# Designing an antibody Fv against the antitoxin HigA

The target was HigA, an HTH-type transcriptional regulator and antitoxin from Bacteroidota: MIQTEKEYKAILHRIEKLLQNPDNIENTEAPDYIELNLSSDLVADYERAEEHYSTILYLCNKLKACTNKLT

The starting Fv, with its heavy and light chains each numbered sequentially, was: VH: EVQLVESGGGLVQPGGSLRLSCAASGFDIKYSDMHWVRQAPGKGLEWVSAITLYVGTTYYADSVKGRFTISRDNSKNTLYLQMNSLRAEDTAVYYCARGLELIRGKPTYNFVWGQGTLVTVSS VL: DIQMTQSPSSLSASVGDRVTITCQASQDISKWLNWYQQKPGKAPKLLIYDATKLETGVPSRFSGSGSGTDFTFTISSLQPEDIATYYCQQHRTKILTFGQGTKVEIK

Predicted starting complex, target first:
Amino acid sequence: MIQTEKEYKAILHRIEKLLQNPDNIENTEAPDYIELNLSSDLVADYERAEEHYSTILYLCNKLKACTNKLT
Amino acid sequence: EVQLVESGGGLVQPGGSLRLSCAASGFDIKYSDMHWVRQAPGKGLEWVSAITLYVGTTYYADSVKGRFTISRDNSKNTLYLQMNSLRAEDTAVYYCARGLELIRGKPTYNFVWGQGTLVTVSS
Amino acid sequence: DIQMTQSPSSLSASVGDRVTITCQASQDISKWLNWYQQKPGKAPKLLIYDATKLETGVPSRFSGSGSGTDFTFTISSLQPEDIATYYCQQHRTKILTFGQGTKVEIK
């Protein structure tokens, strides 16, 4: 699981390097494909978690705006 | 449904600037290679620029390097081409295209094209 | 940059004829080649991707073959609606390159 922005950026650069050769997507038995598959999965999970966090912050701010108007 | 819609073309004088937009729907551009390709009247297809999936590394044709800037706004799912110091030879229909998409190890290889937007550089 | 040399530049054929267009890459591009049809005033239409794969909705009279540096596009029986310019395009690299196009006309 990606836990830091530094890890996230490092994994993005690794995906970029692997995709310089699109044959790496096709060779499903090679270590490079396995790494690409796992890395793209980890990135998707990290980005989904960041979207959920942003949604929570938005809703919290909206709730604060509502409570301010009740006085 | 995957769709690309270009906008921002028009008539501009030499030395002028334009910004093209490409609104994408049906997929997330951050997971795709995105391209600008142009076609001058009566001529073939000429690749202009690319921005890569994930990292967003940019590439430019020599004919536009230093004058054009490709960018994207992933939150708006929109690709841009900032065109500066325009010349008559930049007159063309500009297309955006989606290339390779890769999500969770699953690729999509077929290219998708927009309808194009006309840029005319003339005094 | 990878140069794409397309042949012929133009051709004229009768309805029902077999039409063949070739595309040669200046270096090995594996299978990463697309074929497009373009009619005047329209965006390019993808027909074949990755050398041999037929795009959804494209008639089966269109086919592609080859790998490495030598690629062939075939229309098995030319139809009147196939009048267009055809382009090959490599995507082995992030920098795309196109063949110069082949204009197909009916005799």

Every structure and every effect on binding here was predicted by computer, and none was measured.

## The light chain loops and CDR-H3

With light K94→L in place, the target was predicted to be engaged worse than by the starting design. This CDR-L3 lysine had only grazed target L19, and the leucine found no steady partner. Several heavy chain contacts shifted, some gained and some lost, so the cost may have been indirect.

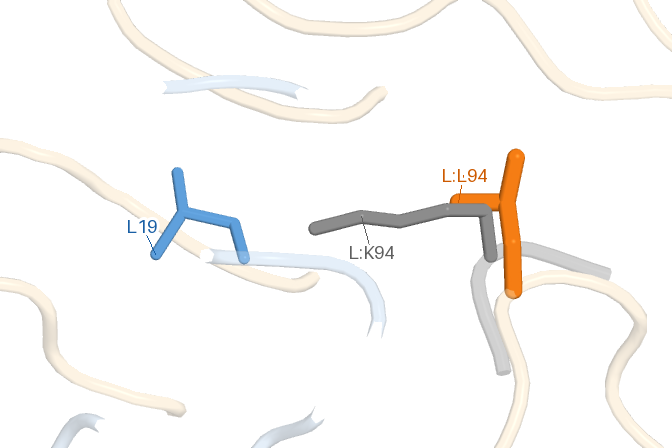
Light K94→L is shown near target L19, with the old side chain in gray, the new one in orange and the target residue in blue. Throughout, dashed lines are the polar contacts of just the one model drawn; the text counts only contacts that most of the models share.

With heavy L100→Y/Y109→M, the binder appeared in the model to bind less tightly than the starting design. In CDR-H3, heavy L100 had rested against target L19 and I25, whereas the tyrosine reached only I25. Heavy M109 stayed on target I25 but lacked the old hydrogen bond to E26. Heavy L102 also came off target L19, so poorer coverage of that leucine was one plausible cause.

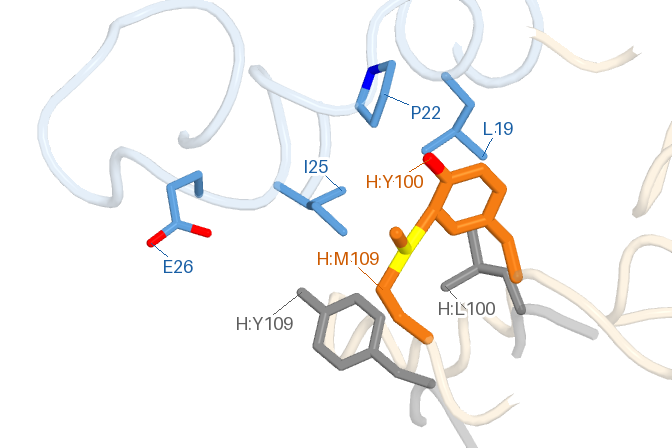
Heavy L100→Y/Y109→M is shown with target L19, P22, I25 and E26.

For the light W32→K mutant, predicted affinity fell far below that of the starting design. The CDR-L1 tryptophan had lain against target P22 and E26 and formed a hydrogen bond to D23. With lysine there, the binder could not be placed reliably. A positive charge might seem to suit those acidic neighbors, but a thin, flexible chain probably could not replace the broad ring.

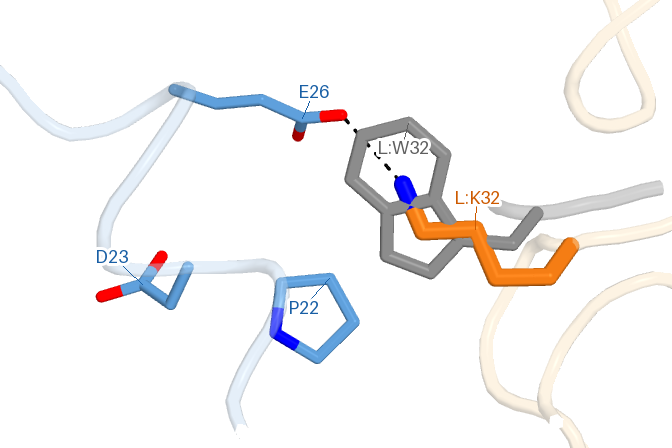
Light W32→K is shown with target P22, D23 and E26.

What heavy G105→Q/light H91→F did to computed binding was weaken it. The CDR-H3 glycine had made a backbone hydrogen bond to target S40, which the glutamine exchanged for packing against S40 and A44. Light position 91 only brushed target P22 with either side chain. Neither substitution could be blamed alone, and the starting design remained the best design so far.

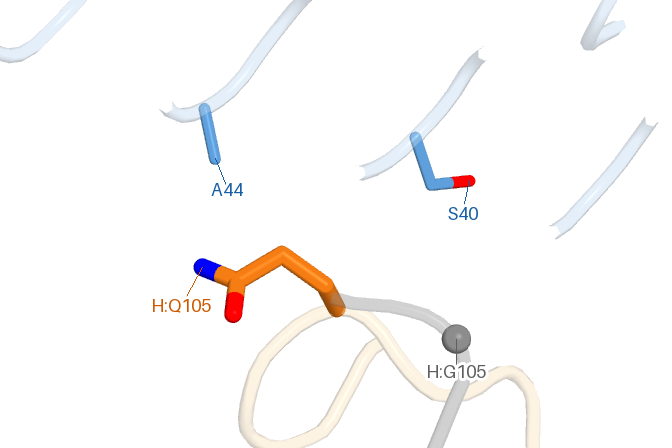
Heavy G105→Q is shown with target S40 and A44, with the old binder laid onto the new pose.

## CDR-H2 and the neighboring loops

What happened to predicted binding with heavy V55→L was that it went up. Both side chains at this CDR-H2 position sat against target L12, H13 and E16, on one face of a helix. The partners were unchanged, so the likely explanation was that leucine, one carbon larger, filled the same space more completely. This mutant became the best design so far, and heavy L55 was carried forward.

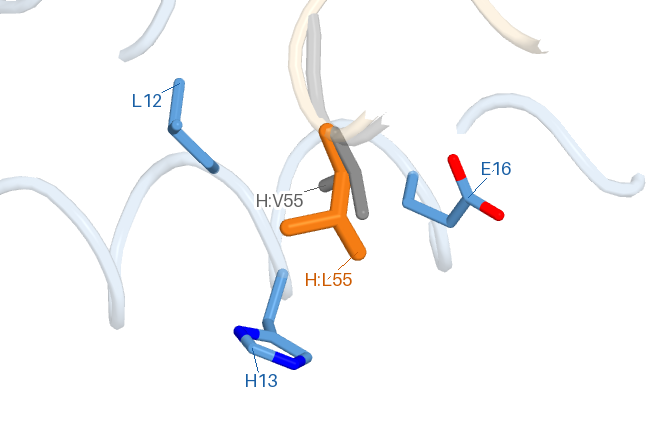
Heavy V55→L is shown with target L12, H13 and E16.

Provided heavy L53→H/light H91→F was present, the binder's hold was expected to loosen relative to that new best. Heavy H53 met target L19 as the leucine had, and light F91 again only skimmed target P22. The contacts did not explain the loss. A polar ring may have suited target L19 less well, but light H91→F had now appeared in two weaker mutants and could equally have been responsible.

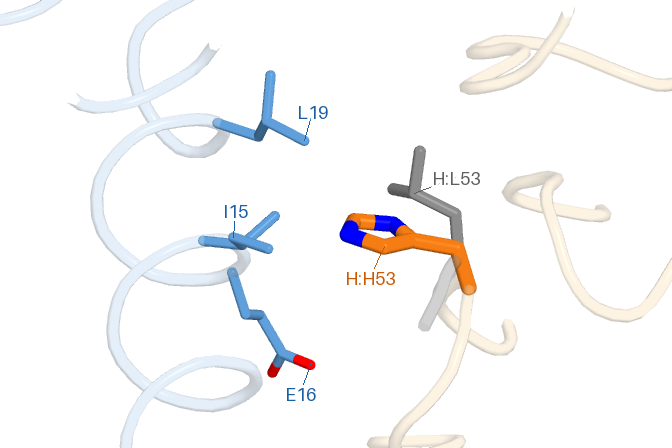
Heavy L53→H is shown with target I15, E16 and L19.

With heavy L55→K in place, the target was predicted to be engaged far worse than by the best design so far. The leucine had fitted against target L12, H13 and E16, while the lysine mutant gave no trustworthy complex. Although target E16 offered an opposite charge, this spot seemed to need nonpolar bulk. Partly burying a charge means stripping away its water, which is costly.

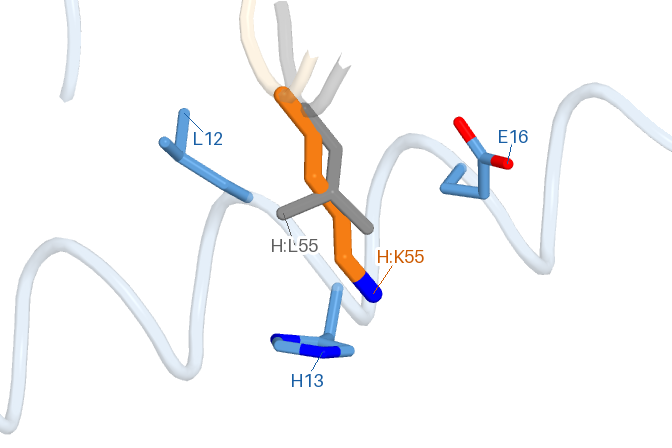
The heavy L55→K mutant is laid onto the earlier design's pose, beside target L12, H13 and E16.

With heavy P107→A, the binder appeared in the model to bind about as tightly as the best design so far. Alanine kept the contact that this CDR-H3 proline had made with target I25, suggesting that a small nonpolar side chain was enough there. The substitution brought no clear gain and was not carried forward.

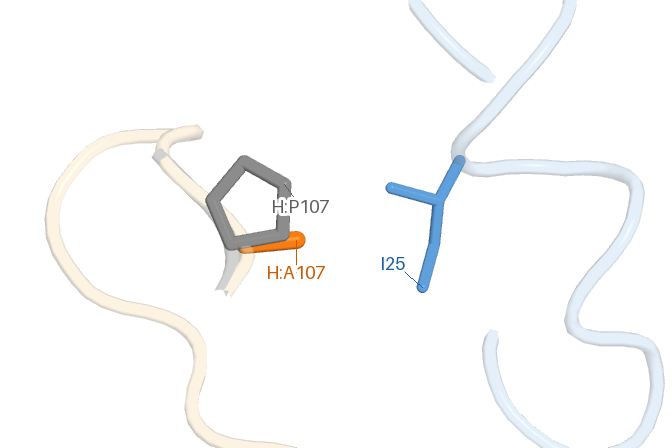
Heavy P107→A is shown with target I25.

For the heavy Y54→K/Y109→N mutant, predicted affinity fell relative to the best design so far. Heavy K54 still lay along target L12 and V43 and even added a salt bridge to E47, while heavy N109 still touched target I25. Elsewhere, light K53 gained a salt bridge to target E26, and light R92 lost its hydrogen bond to target N21. The new charge pairs apparently did not repay the removal of aromatic rings from nonpolar surfaces.

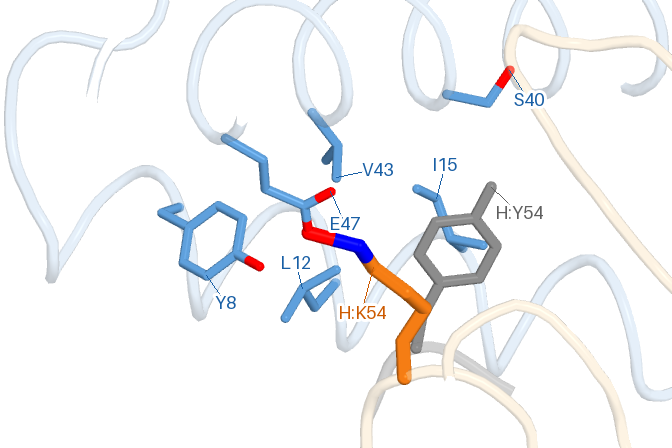
Heavy Y54→K is shown with target Y8, L12, I15, S40, V43 and E47.

What heavy L55→E/L100→I did to computed binding was weaken it greatly. Heavy E55 formed a hydrogen bond to target H13, but it left L12 and brought a negative charge alongside E16. Heavy I100 kept the contact with target L19. Farther away, heavy K30 and Y31 both lost their bonds to target E47. The glutamate seemed the likelier cause, though it was not tested alone.

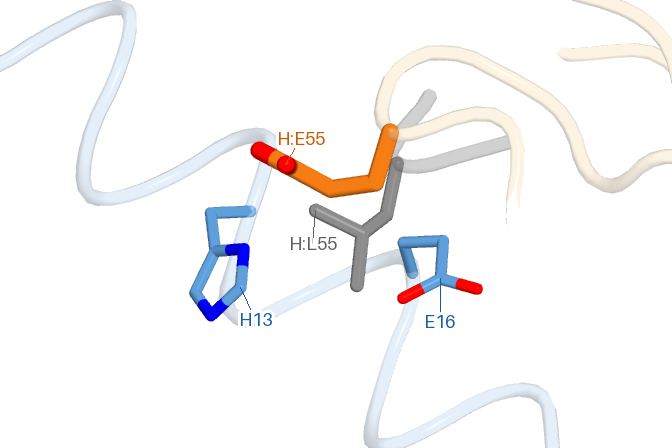
Heavy L55→E is shown with target H13 and E16, with the old binder laid onto the new pose.

## The polar edges of the interface

With light K31→R/R92→L, predicted binding went down sharply. Light R31 preserved the salt bridge to target E26, though not the lysine's packing. In CDR-L3, light R92 had made hydrogen bonds to target N21 and the backbone of Q20, whereas leucine only leaned on P22. Light S30 and W32 also lost their hydrogen bonds to target D23, suggesting that this polar network worked as a unit.

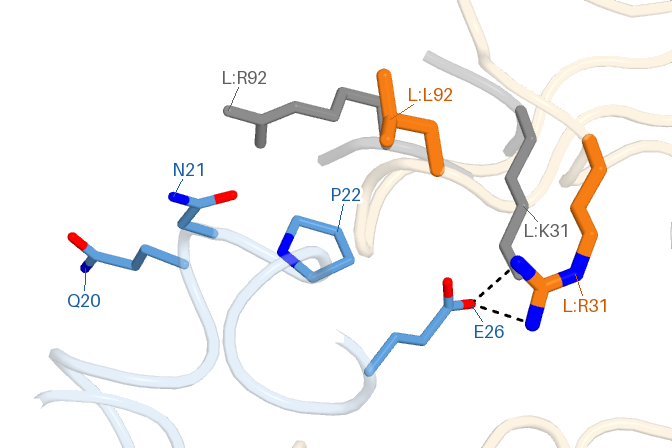
Light K31→R/R92→L is shown with target Q20, N21, P22 and E26.

Provided heavy R104→N/P107→A was present, the binder's hold was expected to loosen. Heavy R104 had touched target A44 and formed a salt bridge with D45, despite the like charge of target R48 nearby. The shorter asparagine hardly reached that helix, while heavy A107 stayed on target I25. Since heavy P107→A alone had been about neutral, losing the arginine probably accounted for the drop.

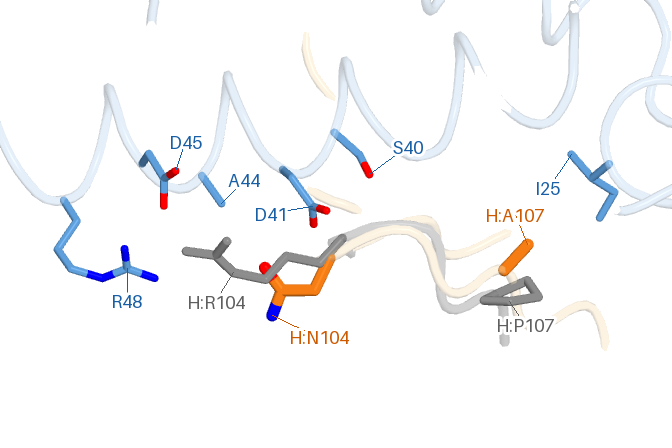
Heavy R104→N/P107→A is shown with target I25, S40, D41, A44, D45 and R48.

## The loops around target L19

With heavy L102→M/Y109→F in place, the target was predicted to be engaged better than by the best design so far. Heavy L102 had pressed against target L19 and S40, which the methionine only brushed, along with I15. Heavy F109 kept target I25 and added P22. Shedding the hydroxyl may have let the ring settle onto this nonpolar patch, but the two substitutions were not separated. Both were carried forward with heavy L55.

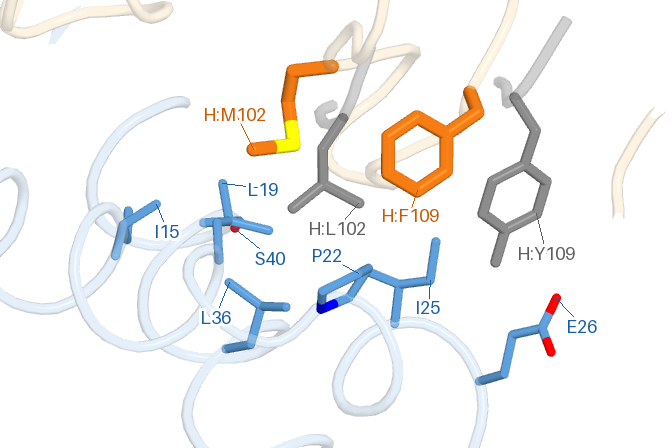
Heavy L102→M/Y109→F is shown with target I15, L19, P22, I25, E26, L36 and S40.

With heavy L55→A/light K94→S, the binder appeared in the model to bind far less tightly than that new best. No dependable arrangement of the complex emerged. Alanine was presumably too short to span target L12, H13 and E16 as leucine had. Light K94 had made only glancing contact with target L19 and Q20, but replacing it had hurt before, so it may have contributed here too.

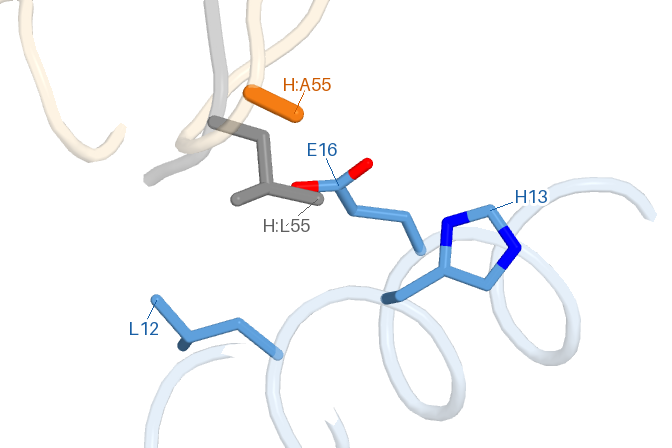
Heavy L55→A is shown with target L12, H13 and E16.

For the heavy L53→F/Y59→H mutant, predicted affinity fell steeply from that of the best design so far. The phenylalanine touched target I15 and E16 as well as L19, while the histidine lost the tyrosine's hydrogen bond to target Q20. Meanwhile, heavy K30, Y54 and L55 parted from target E47, V43 and L12, respectively. The larger ring may have won its contacts by displacing its neighbors.

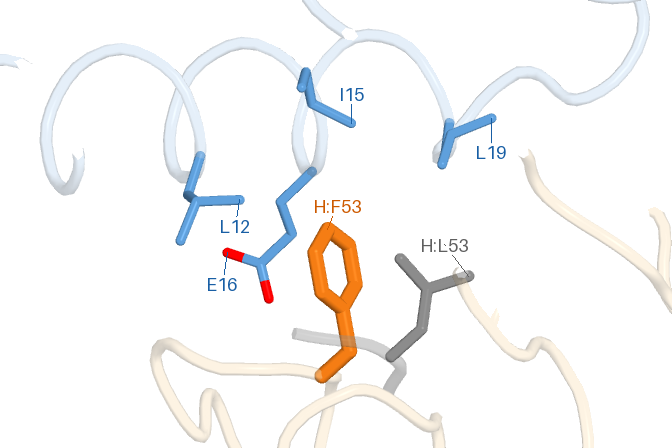
Heavy L53→F is shown with target L12, I15, E16 and L19.

## CDR-H3 and the loops on either side

What heavy G105→N/K106→R did to computed binding was strengthen it. In the best design so far, the glycine had only skimmed target N37 and S40, and the lysine had scarcely reached N37. Now heavy N105 rested on target S40 and A44, and heavy R106 lay against target N37 and formed a salt bridge with D41. Together they seemed to suit this polar, acidic helix face, and both were carried forward.

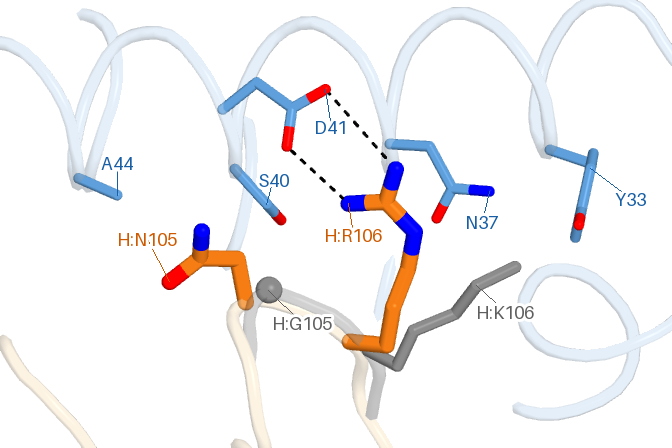
Heavy G105→N/K106→R is shown with target Y33, N37, S40, D41 and A44.

With heavy L55→T/light W32→D, predicted binding went down a long way from that new best. The binder could not be positioned with any certainty. Threonine offered target L12, H13 and E16 a smaller, more polar partner. Aspartate replaced a ring that had covered target P22, D23, I25 and E26, putting a negative charge near acidic residues. Either change might have been enough.

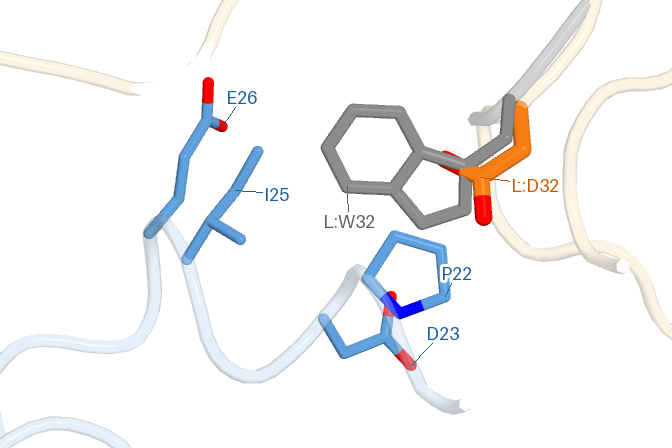
Light W32→D is shown with target P22, D23, I25 and E26, with the mutant laid onto the earlier design's pose.

Provided heavy L100→F was present, the binder's hold was expected to loosen greatly. The ring kept target L19 and added I25, and heavy M102 and R104 gained contacts too. However, heavy N105 left target A44, and heavy R106 lost both target N37 and its salt bridge to D41. The extra bulk probably rearranged CDR-H3 at a net cost, and the leucine was retained.

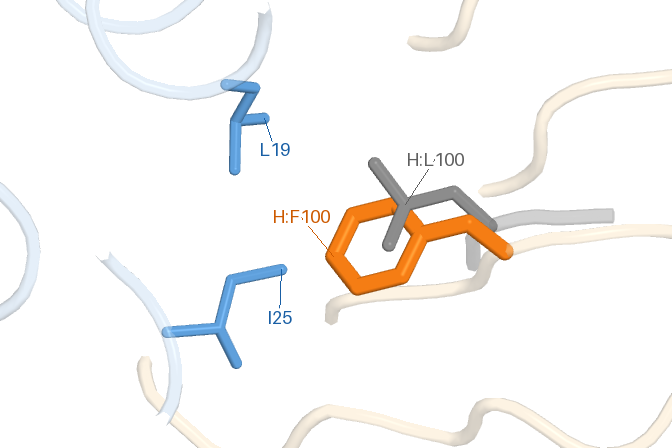
Heavy L100→F is shown with target L19 and I25.

## The whole interface

The best design overall carried heavy V55→L/L102→M/G105→N/K106→R/Y109→F and an unchanged light chain. It was predicted to bind far better than the starting design, through a confidently modelled interface.

Its sequence was: VH: EVQLVESGGGLVQPGGSLRLSCAASGFDIKYSDMHWVRQAPGKGLEWVSAITLYLGTTYYADSVKGRFTISRDNSKNTLYLQMNSLRAEDTAVYYCARGLEMIRNRPTFNFVWGQGTLVTVSS VL: DIQMTQSPSSLSASVGDRVTITCQASQDISKWLNWYQQKPGKAPKLLIYDATKLETGVPSRFSGSGSGTDFTFTISSLQPEDIATYYCQQHRTKILTFGQGTKVEIK

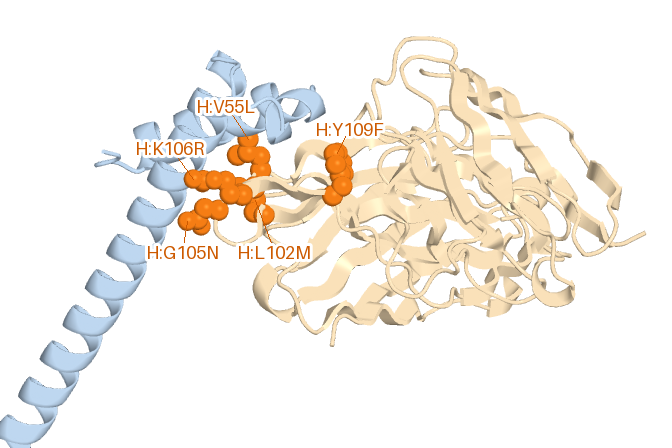
The final complex is shown with the target in pale blue, the binder in pale orange and the side chains that differ from the start as orange spheres.

So what did this target want from a binder? The predictions favored nonpolar side chains of well-matched size along its helices. That meant leucine at heavy 55 against target L12, H13 and E16, tyrosine at heavy 54 against target L12 and V43, and leucines at heavy 53 and 100 on target L19. Over target P22 and I25, they favored the rings of light W32 and heavy F109, the latter introduced together with heavy M102. Heavy 107 accepted proline or alanine.

Around that core, the predictions favored hydrogen bond donors and positive charges. Heavy K30 and Y31 met target E47, the heavy N105 and R106 pair faced target N37 through A44, and arginine was preferred at heavy 104. Light S30 and K31 met target D23 and E26, and light R92 bonded to target Q20 and N21.

The clearest things to avoid were lysine at heavy 55 or light 32, phenylalanine at heavy 100 and, less severely, leucine at light 94. With less certainty, the paired substitutions also argued against small or acidic residues at heavy 55, rings at heavy 53 and phenylalanine at light 91. An added contact or salt bridge was not enough by itself, and the predictions favored designs that also preserved the fit of the surrounding loops.